# A helical minibinder against a molybdopterin-binding domain

The starting design is a 65-residue minibinder with two helices joined by a loop. Both lie against the target, an oxidoreductase molybdopterin-binding domain-containing protein from Paenibacillaceae.

Target sequence: MSVIVILPNEEKSETTPVAMAELSNELFPVSARVPGTVGEGFDLLKWYRAYVRLNVADGNPTPEEPTHLIVRAADEFQATIPWQQLDNALFQYAIDGQPLVKGKPLRLYVPDGTSACLNVKSVVSIRFATDAALGEEAKYGFLNEVSPDLMIKGLKTR

Starting design: DEEEEEEAEERMADFEEFLRPQLEEVLEINRQRRDSGEGLTPEEEQEVLRLFEQQFRRFREYLRQ

Structure prediction before any mutation:
């Protein structure tokens, strides 16, 4: 049930949904932000700020403010989300106080996001990126295997 | 289950809208290259369609997890 967290300085660490929830220090029903849902979650940005403070307290430099959040699911589905869409983003970690079964280990909800596809389930990797080249629009899919340039290059080398 | 089905339908629709412009861009590049004699073969065009169909298949499986 581990989740990989990658900070803008490329520092990588491992955490768990319960540890993330404890660090956020404020839990609420997912339905408070996403009508019709069940289970419990915590604010993404509040958790991130606490995580950075903990990391800095351990002697690491203060990371730059991210431009994007990149989440990856266990089956390689990935979303790249501009920072400004994350104001009300949350992670769901439990239903009735129990670990998730569907969508385990962690579900992301982005209520202010531009697409329902940004509500990524089965999150196993969370990267905070500072890279303006990622653009201002959210993206999602399977590691960009269908990009026009990549498809054409792949076909030409065959 | 009903909420999950509605969410899955919405996600599938959004995924199609996201991928459609990418397919259209590949087809436009191919058309431009065909004008200069460097277009995709019929076999290569079929492979493009297969790769796009594979993306939808993978996304559908992801939604079931």
């Amino acid at each position: 049930m581990s989740v990989i967290v990658i900070l803008p300085n490329e520092e990588k660490s491992e955490t768990t949904p319960v540890a993330m929830a404890e660090l956020s220090n404020e839990l609420f029903p997912v339905s408070a932000r996403v009508p019709g849902t069940v289970g419990e979650g915590f604010d993404l940005l509040k958790w991130y700020r606490a995580y950075v403070r903990l990391n800095v307290a351990d002697g690491n430099p203060t990371p730059e403010e991210p431009t994007h959040l990149i989440v990856r699911a266990a089956d390689e589905f990935q979303a790249t989300i501009p920072w400004q869409q994350l104001d009300n983003a949350l992670f769901q970690y439990a239903i009735d106080g129990q670990p998730l079964v569907k969508g385990k280990p962690l579900r992301l909800y982005v209520p202010d996001g531009t697409s329902a596809c940004l509500n990524v389930k089965s999150v196993v990797s969370i990267r905070f990126a500072t890279d303006a080249a990622l653009g201002e629009e959210a993206k999602y899919g399977f590691l960009n295997e269908v990009s026009p340039d990549l498809m054409i290059k792949g076909l030409k080398t065959r | 289950d009903e909420e999950e089905e509605e969410e899955a339908e919405e996600r599938m629709a959004d995924f199609e809208e996201f991928l459609r412009p990418q397919l259209e861009e590949v087809l436009e590049i191919n058309r431009q290259r065909r004008d200069s004699g460097e277009g995709l073969t019929p076999e290569e065009e079929q492979e493009v369609l297969r790769l796009f169909e594979q993306q939808f298949r993978r996304f559908r499986e992801y939604l079931r997890q």

The binder's first helix runs past the target's Ala116 and Tyr140 toward Pro148 and Ile152. Its second returns past the target's Met151, Phe142 and Phe77, ending near Lys121. The structures and binding effects described here, however plausible, are computed and not measured.

Each variant is compared with the working design, the best one so far.

## L51Y

The binder with L51Y is predicted to bind far more strongly than the starting design. Leu51, on the second helix, has no steady contact with the target, whereas tyrosine lies against the target's stretch from Glu145 to Pro148. Its longer, flat side chain probably covers surface that leucine cannot reach. The binder's Ile29 also gains contacts, although Arg11 and Asp14 each lose a hydrogen bond. L51Y enters the working design.

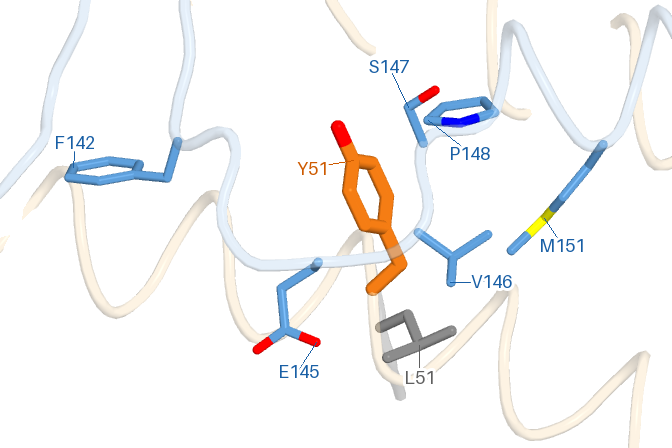
L51Y near the target's Glu145, Val146, Ser147 and Pro148, with the old side chain gray, the new one orange and target residues blue. The close-ups each come from a single predicted structure, whose polar contacts are dashed; the text follows the consensus of the predictions, so the two can differ.

## E38M

Modelling places E38M level with the working design. Glu38, in the binder's loop, hydrogen-bonds to the target's Arg158 through its backbone. Methionine keeps that bond and adds packing against Arg158, without an evident benefit. Glu38 stays.

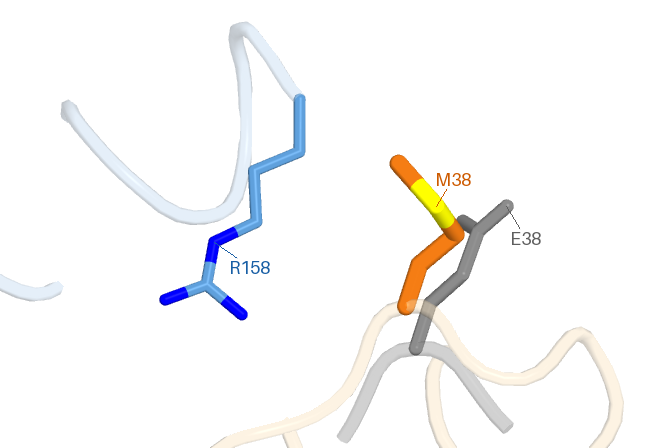
E38M beside the target's Arg158.

## F59R

F59R is predicted to be highly detrimental to binding. Phe59, on the second helix, rests against the target's Phe77, Cys117 and Phe142. With arginine, the binder cannot be placed reliably, so the new contacts are unknown. A flexible, charged side chain is probably a poor substitute for a ring on this nonpolar patch. Phe59 stays.

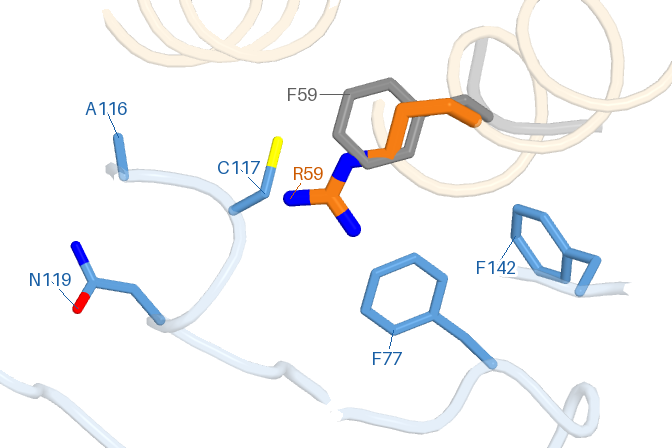
F59R near the target's Phe77, Cys117 and Phe142.

## R58I

The modelled interface with R58I is likely much worse than that of the working design. The binder's Arg58 forms a salt bridge with the target's Glu76, hydrogen-bonds to Asn144 and the Asp75 backbone, and touches Phe142. The variant yields no trustworthy binding arrangement. Short, nonpolar isoleucine can supply none of those polar interactions, which plausibly explains the loss. Arg58 stays.

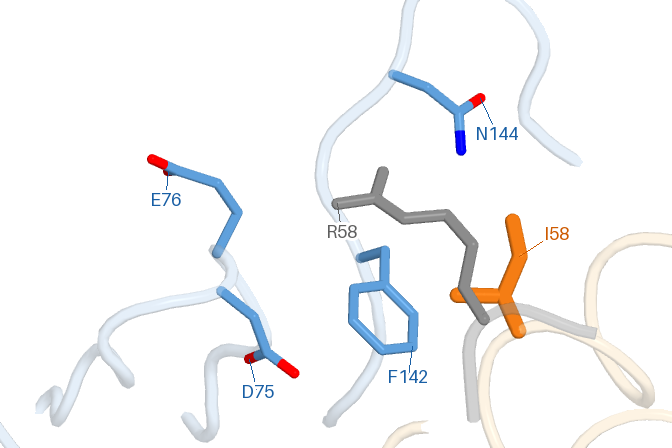
R58I near the target's Asp75, Glu76, Phe142 and Asn144.

## E38R

E38R is computed to stabilize binding. Where glutamate bonds through its own backbone, the binder's new arginine hydrogen-bonds to the backbone of the target's Arg158 and packs against that residue. Packing alone seems insufficient, since methionine offers it too, and two arginines have no charge attraction.

Elsewhere, the binder's Glu4 gains a salt bridge with the target's Arg107, while the binder's Glu25 loses one with the target's Lys156. The contacts leave the cause uncertain. E38R joins L51Y in the working design.

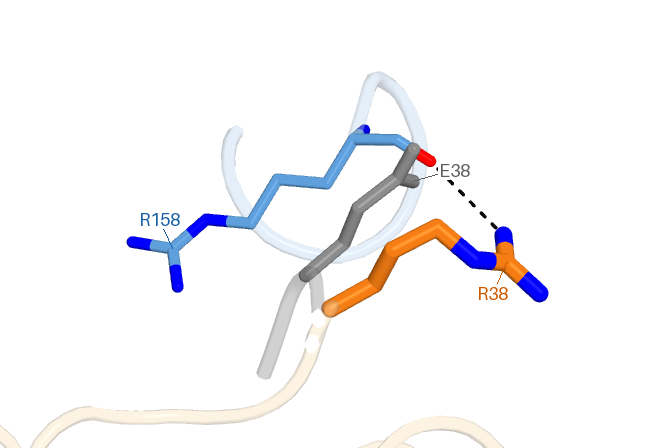
E38R beside the target's Arg158.

## E47L

The binder with E47L is expected to bind about as well as the working design. Glu47, on the second helix, only grazes the target's Val146 and Met151. Leucine makes a firmer nonpolar contact with Val146, but the binder's Glu4 loses its salt bridge. Glu47 stays.

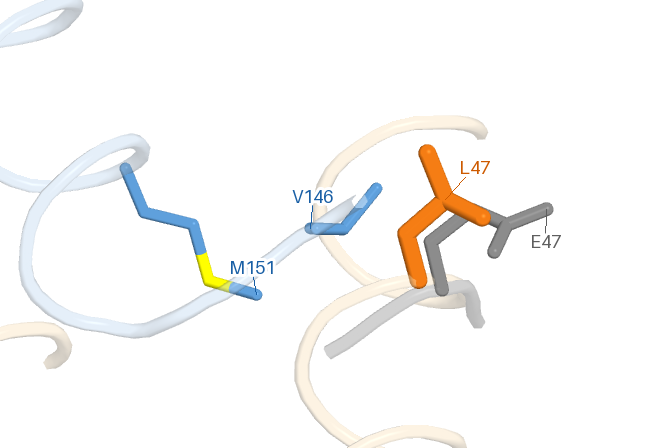
E47L near the target's Val146 and Met151.

## F18Y

The prediction puts F18Y on a par with the working design. Either ring at this first-helix position lies against the target's Lys139 and Tyr140. The added hydroxyl finds no hydrogen-bond partner on the target, which suggests that the shared ring does the work. Phe18 stays.

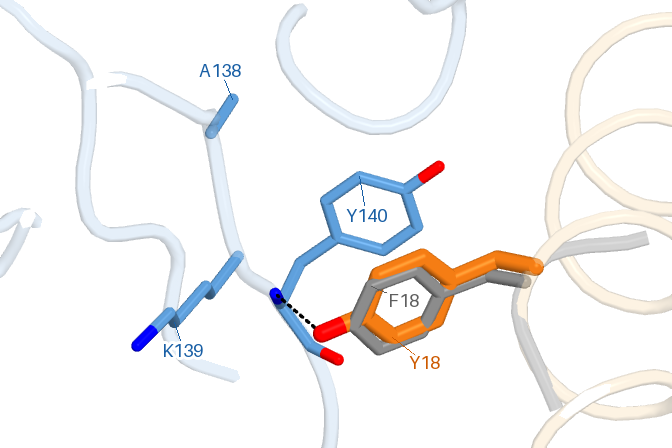
F18Y beside the target's Ala138, Lys139 and Tyr140.

## F59M

F59M is predicted to harm binding. Methionine retains the contacts of the binder's Phe59 with the target's Phe77 and Phe142, but loses Cys117. The binder's Phe15 and Tyr62 pick up contacts with Phe142 without making up the difference. Taken with the arginine variant, this suggests that the patch favors a broad ring as well as nonpolar character. Phe59 stays.

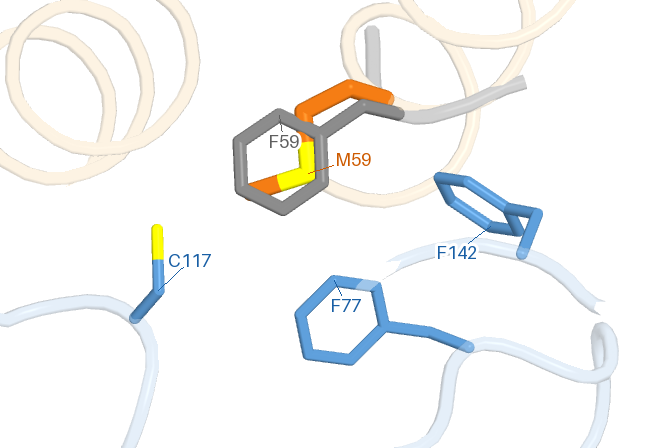
F59M near the target's Phe77, Cys117 and Phe142.

## R11Q

With R11Q, the computed interface is likely better than that of the working design. Arg11, on the first helix, sits close to the target's Arg107, another positive charge. Neutral glutamine keeps the packing against the target's Ala116 and the hydrogen bond to its Asn119 backbone. It also bonds to the Ala116 backbone and touches Cys117. Relief of repulsion and a closer fit may both contribute. R11Q is carried forward with L51Y+E38R.

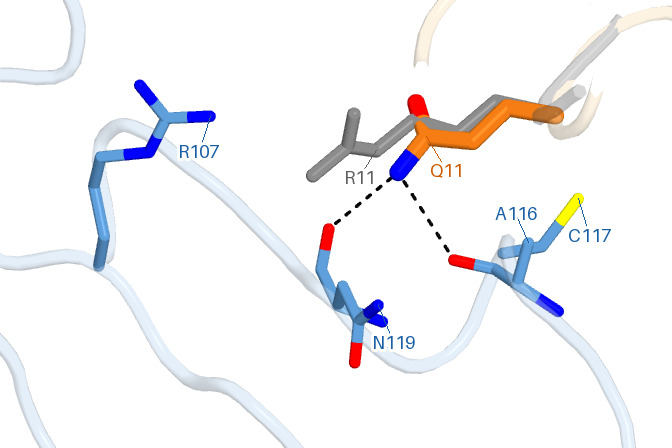
R11Q near the target's Arg107, Ala116, Cys117 and Asn119.

## E10F

E10F is predicted to destabilize binding severely. Glu10, on the first helix, simply rests against the target's Ala116, yet phenylalanine leaves the complex without a dependable model. A bulky, nonpolar ring may fit badly here, but the original contact does not explain so large an effect. Glu10 stays.

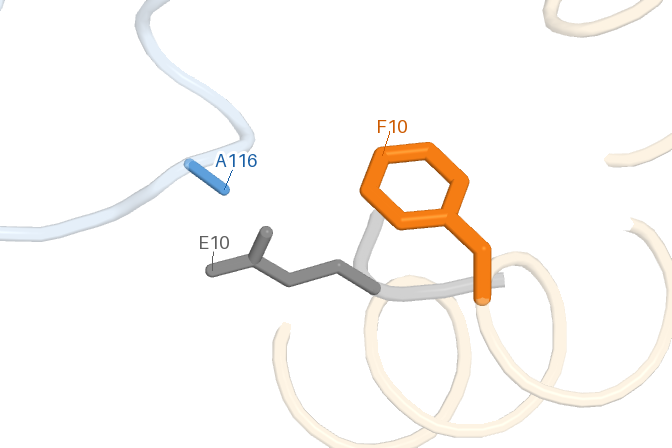
E10F beside the target's Ala116.

## Y62W

The binder with Y62W is modelled as weaker than the working design. Tyr62, near the end of the second helix, contacts the target's Ala73, Asp75, Phe77 and Lys121. Tryptophan gains the target's Phe142 but gives up Ala73 and a hydrogen bond to the Lys121 backbone. The binder's Phe15 and Leu63 also lose contacts, so the larger ring may unsettle its neighbors. Tyr62 stays.

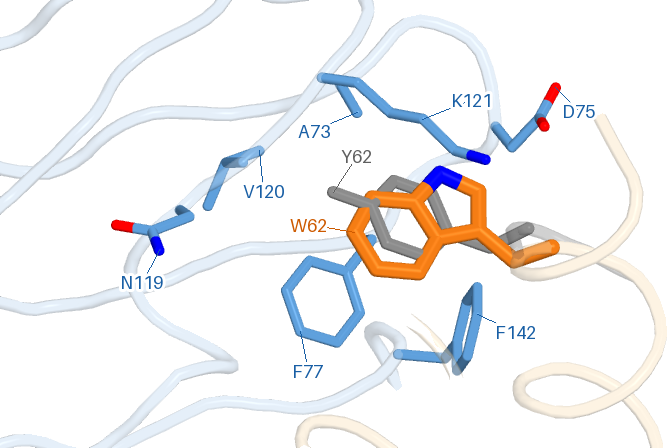
Y62W among the target's Ala73, Asp75, Phe77, Lys121 and Phe142.

## E3A

Modelling ranks E3A alongside the working design. Glu3, at the start of the first helix, leans on the target's Gly36, which alanine scarcely reaches. That contact appears to contribute little. Glu3 stays.

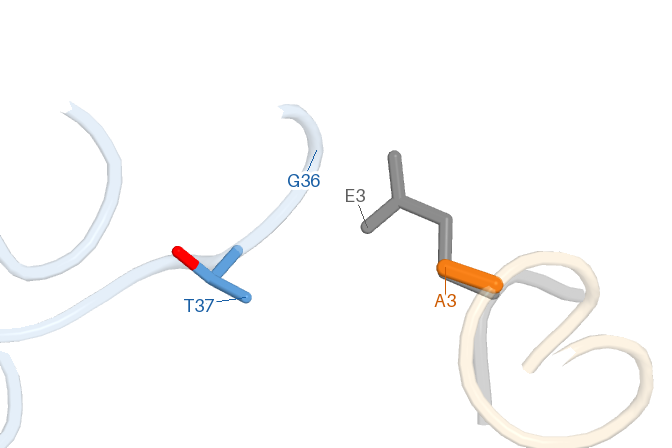
E3A near the target's Gly36 and Thr37.

## E47L with Gln11 in place

Applied to the working design that now includes R11Q, E47L is predicted to be neutral. Leucine again turns a glancing contact into packing against the target's Val146. This time the binder's Arg38 loses its hydrogen bond to the target's Arg158. In neither background does the added packing bring a net gain, and Glu47 stays.

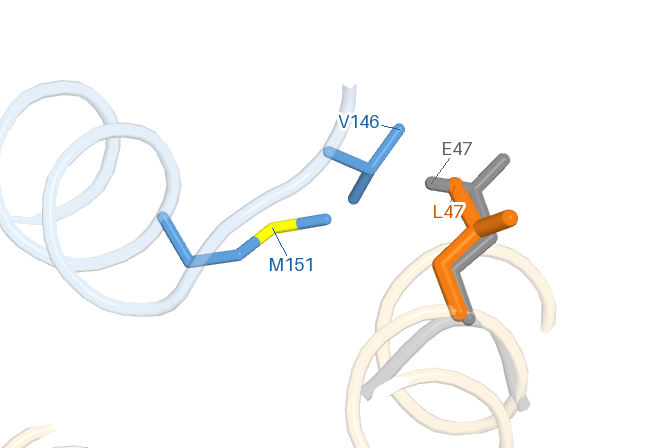
E47L beside the target's Val146 and Met151.

## E3K

The modelled interface with E3K is likely as good as that of the working design. Lysine preserves the binder's contact with the target's Gly36 and adds a hydrogen bond to the Pro35 backbone. At a helix end, such a bond may do little more than replace one with water. Glu3 stays.

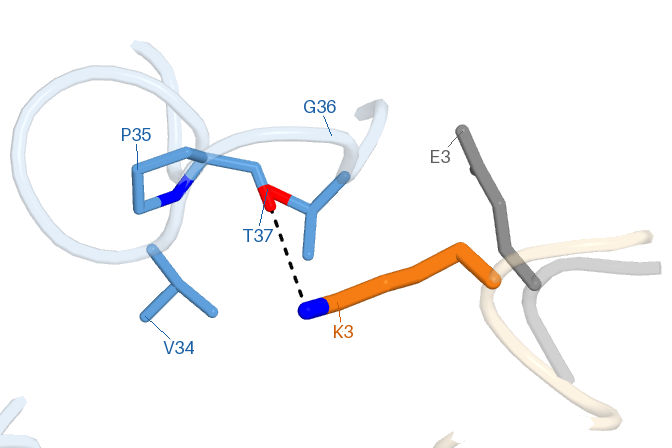
E3K near the target's Pro35 and Gly36.

## L40F

L40F is computed to leave binding essentially unchanged. Leu40, in the binder's loop, touches the target's Leu155, and phenylalanine reaches Met151 as well. Both nonpolar side chains seem to suit this surface, with no advantage from the extra size. Leu40 stays.

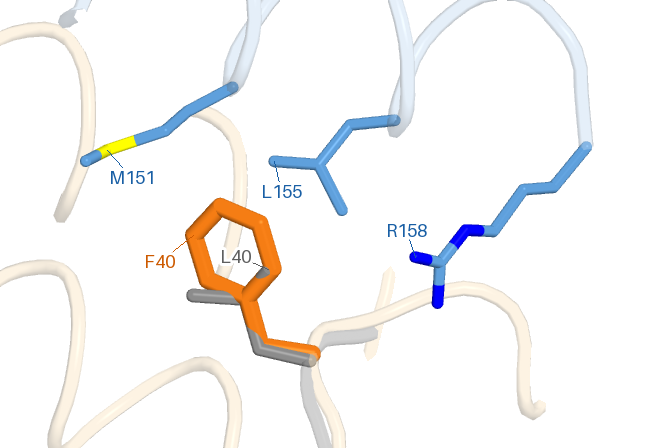
L40F near the target's Met151, Leu155 and Arg158.

## F15I

The binder with F15I is expected to bind far more weakly than the working design. Phe15, on the first helix, spans the target's Phe77, Cys117, Tyr140 and Gly141, while isoleucine reaches only Cys117. The binder's Gln11 also loses a hydrogen bond, and Phe18 loses a contact. The shorter, branched side chain probably leaves a gap where the ring met two aromatic partners. Phe15 stays.

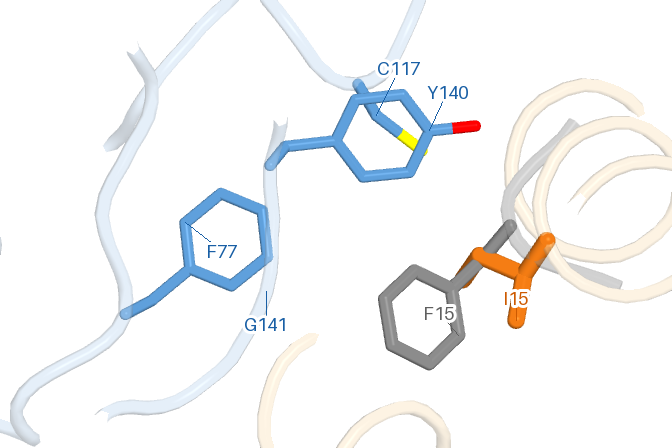
F15I among the target's Phe77, Cys117, Tyr140 and Gly141.

## E10Q

The prediction sets E10Q level with the working design. Glutamine rests against the target's Ala116 just as glutamate does, although the binder's distant Tyr51 loses two contacts. The negative charge therefore seems dispensable, and the result with phenylalanine more likely reflects its bulk or nonpolar character. Glu10 stays.

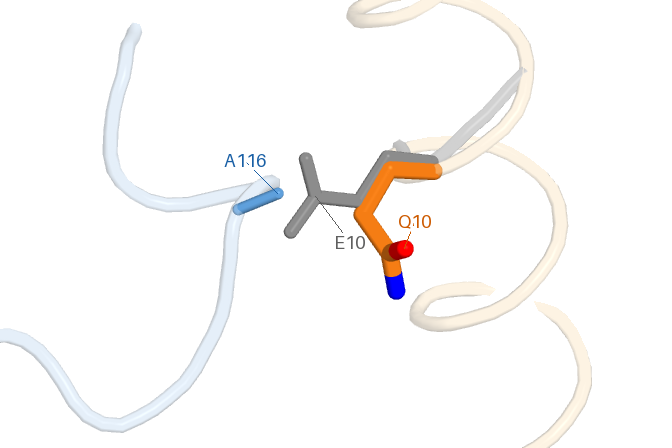
E10Q beside the target's Ala116.

## E3Y

E3Y is predicted to neither help nor harm binding. Where the binder's glutamate touches only the target's Gly36, tyrosine also reaches Val34, Thr37 and Tyr109. With small, positive and aromatic replacements all performing alike, this position appears peripheral, even when it makes more contacts. Glu3 stays.

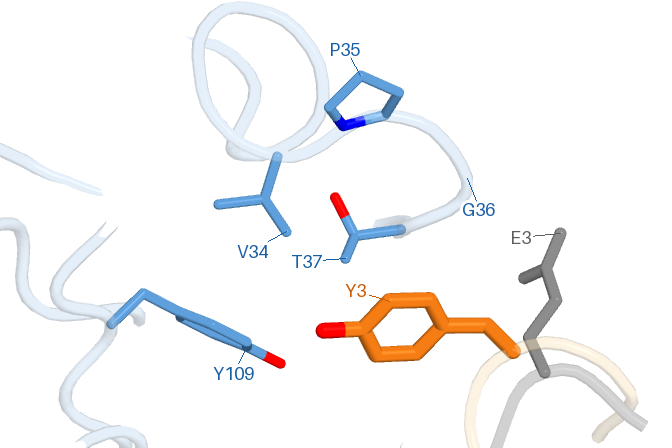
E3Y near the target's Val34, Gly36, Thr37 and Tyr109.

## D14L

With D14L, the computed interface is likely worse than that of the working design. Asp14, on the first helix, hydrogen-bonds to the backbone of the target's Ala116, whereas leucine can only lie against it. The binder's Gln11 also loses its bond to the target's Asn119, and the binder's Phe15 loses contact with the target's Cys117. This stretch of backbone probably favors a polar partner. Asp14 stays.

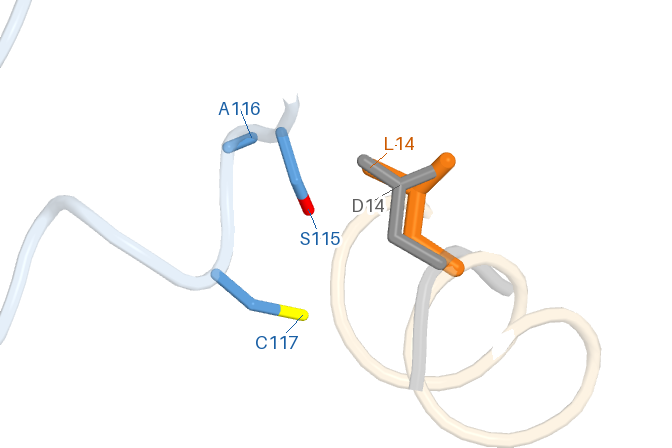
D14L near the target's Ser115, Ala116 and Cys117.

## The final design

The best design overall carries L51Y+E38R+R11Q. It is predicted to bind far better than the starting design, and its interface is modelled with confidence.

Final design: DEEEEEEAEEQMADFEEFLRPQLEEVLEINRQRRDSGRGLTPEEEQEVLRYFEQQFRRFREYLRQ

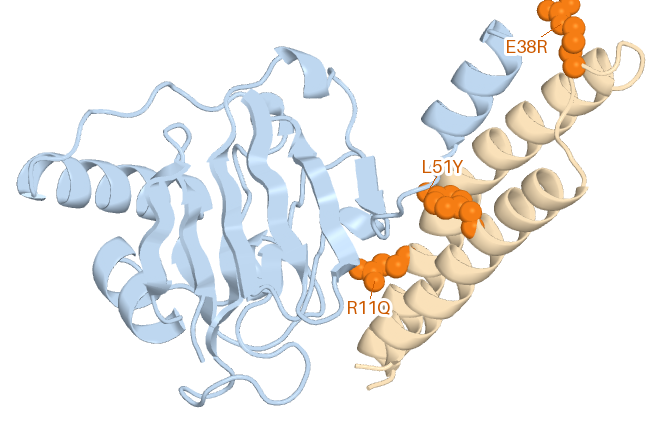
The final complex, with the target pale blue, the binder pale orange and the side chains that differ from the start as orange spheres.

## What this target wants from a binder

The predictions favor an aromatic core, with the binder's Phe15, Phe59 and Tyr62 gathered around the target's Phe77. They also favor tyrosine at binder position 51, covering the target's surface near Val146 and Pro148, which gives the largest predicted gain.

Around these rings, the models prefer specific polar side chains. The binder's Arg58 pairs with the target's Glu76, while the binder's Gln11 and Asp14 bond to the target's backbone at Ala116. Arginine is preferred at binder position 38, for reasons that remain unclear.

Binder positions 3, 18, 40 and 47 tolerate the substitutions tried, but extra contacts there bring no predicted gain. The changes to avoid are removing the ring at 15 or 59, enlarging it at 62, placing a bulky ring at 10, making 14 or 58 nonpolar, and putting positive charge at 11, next to the target's Arg107.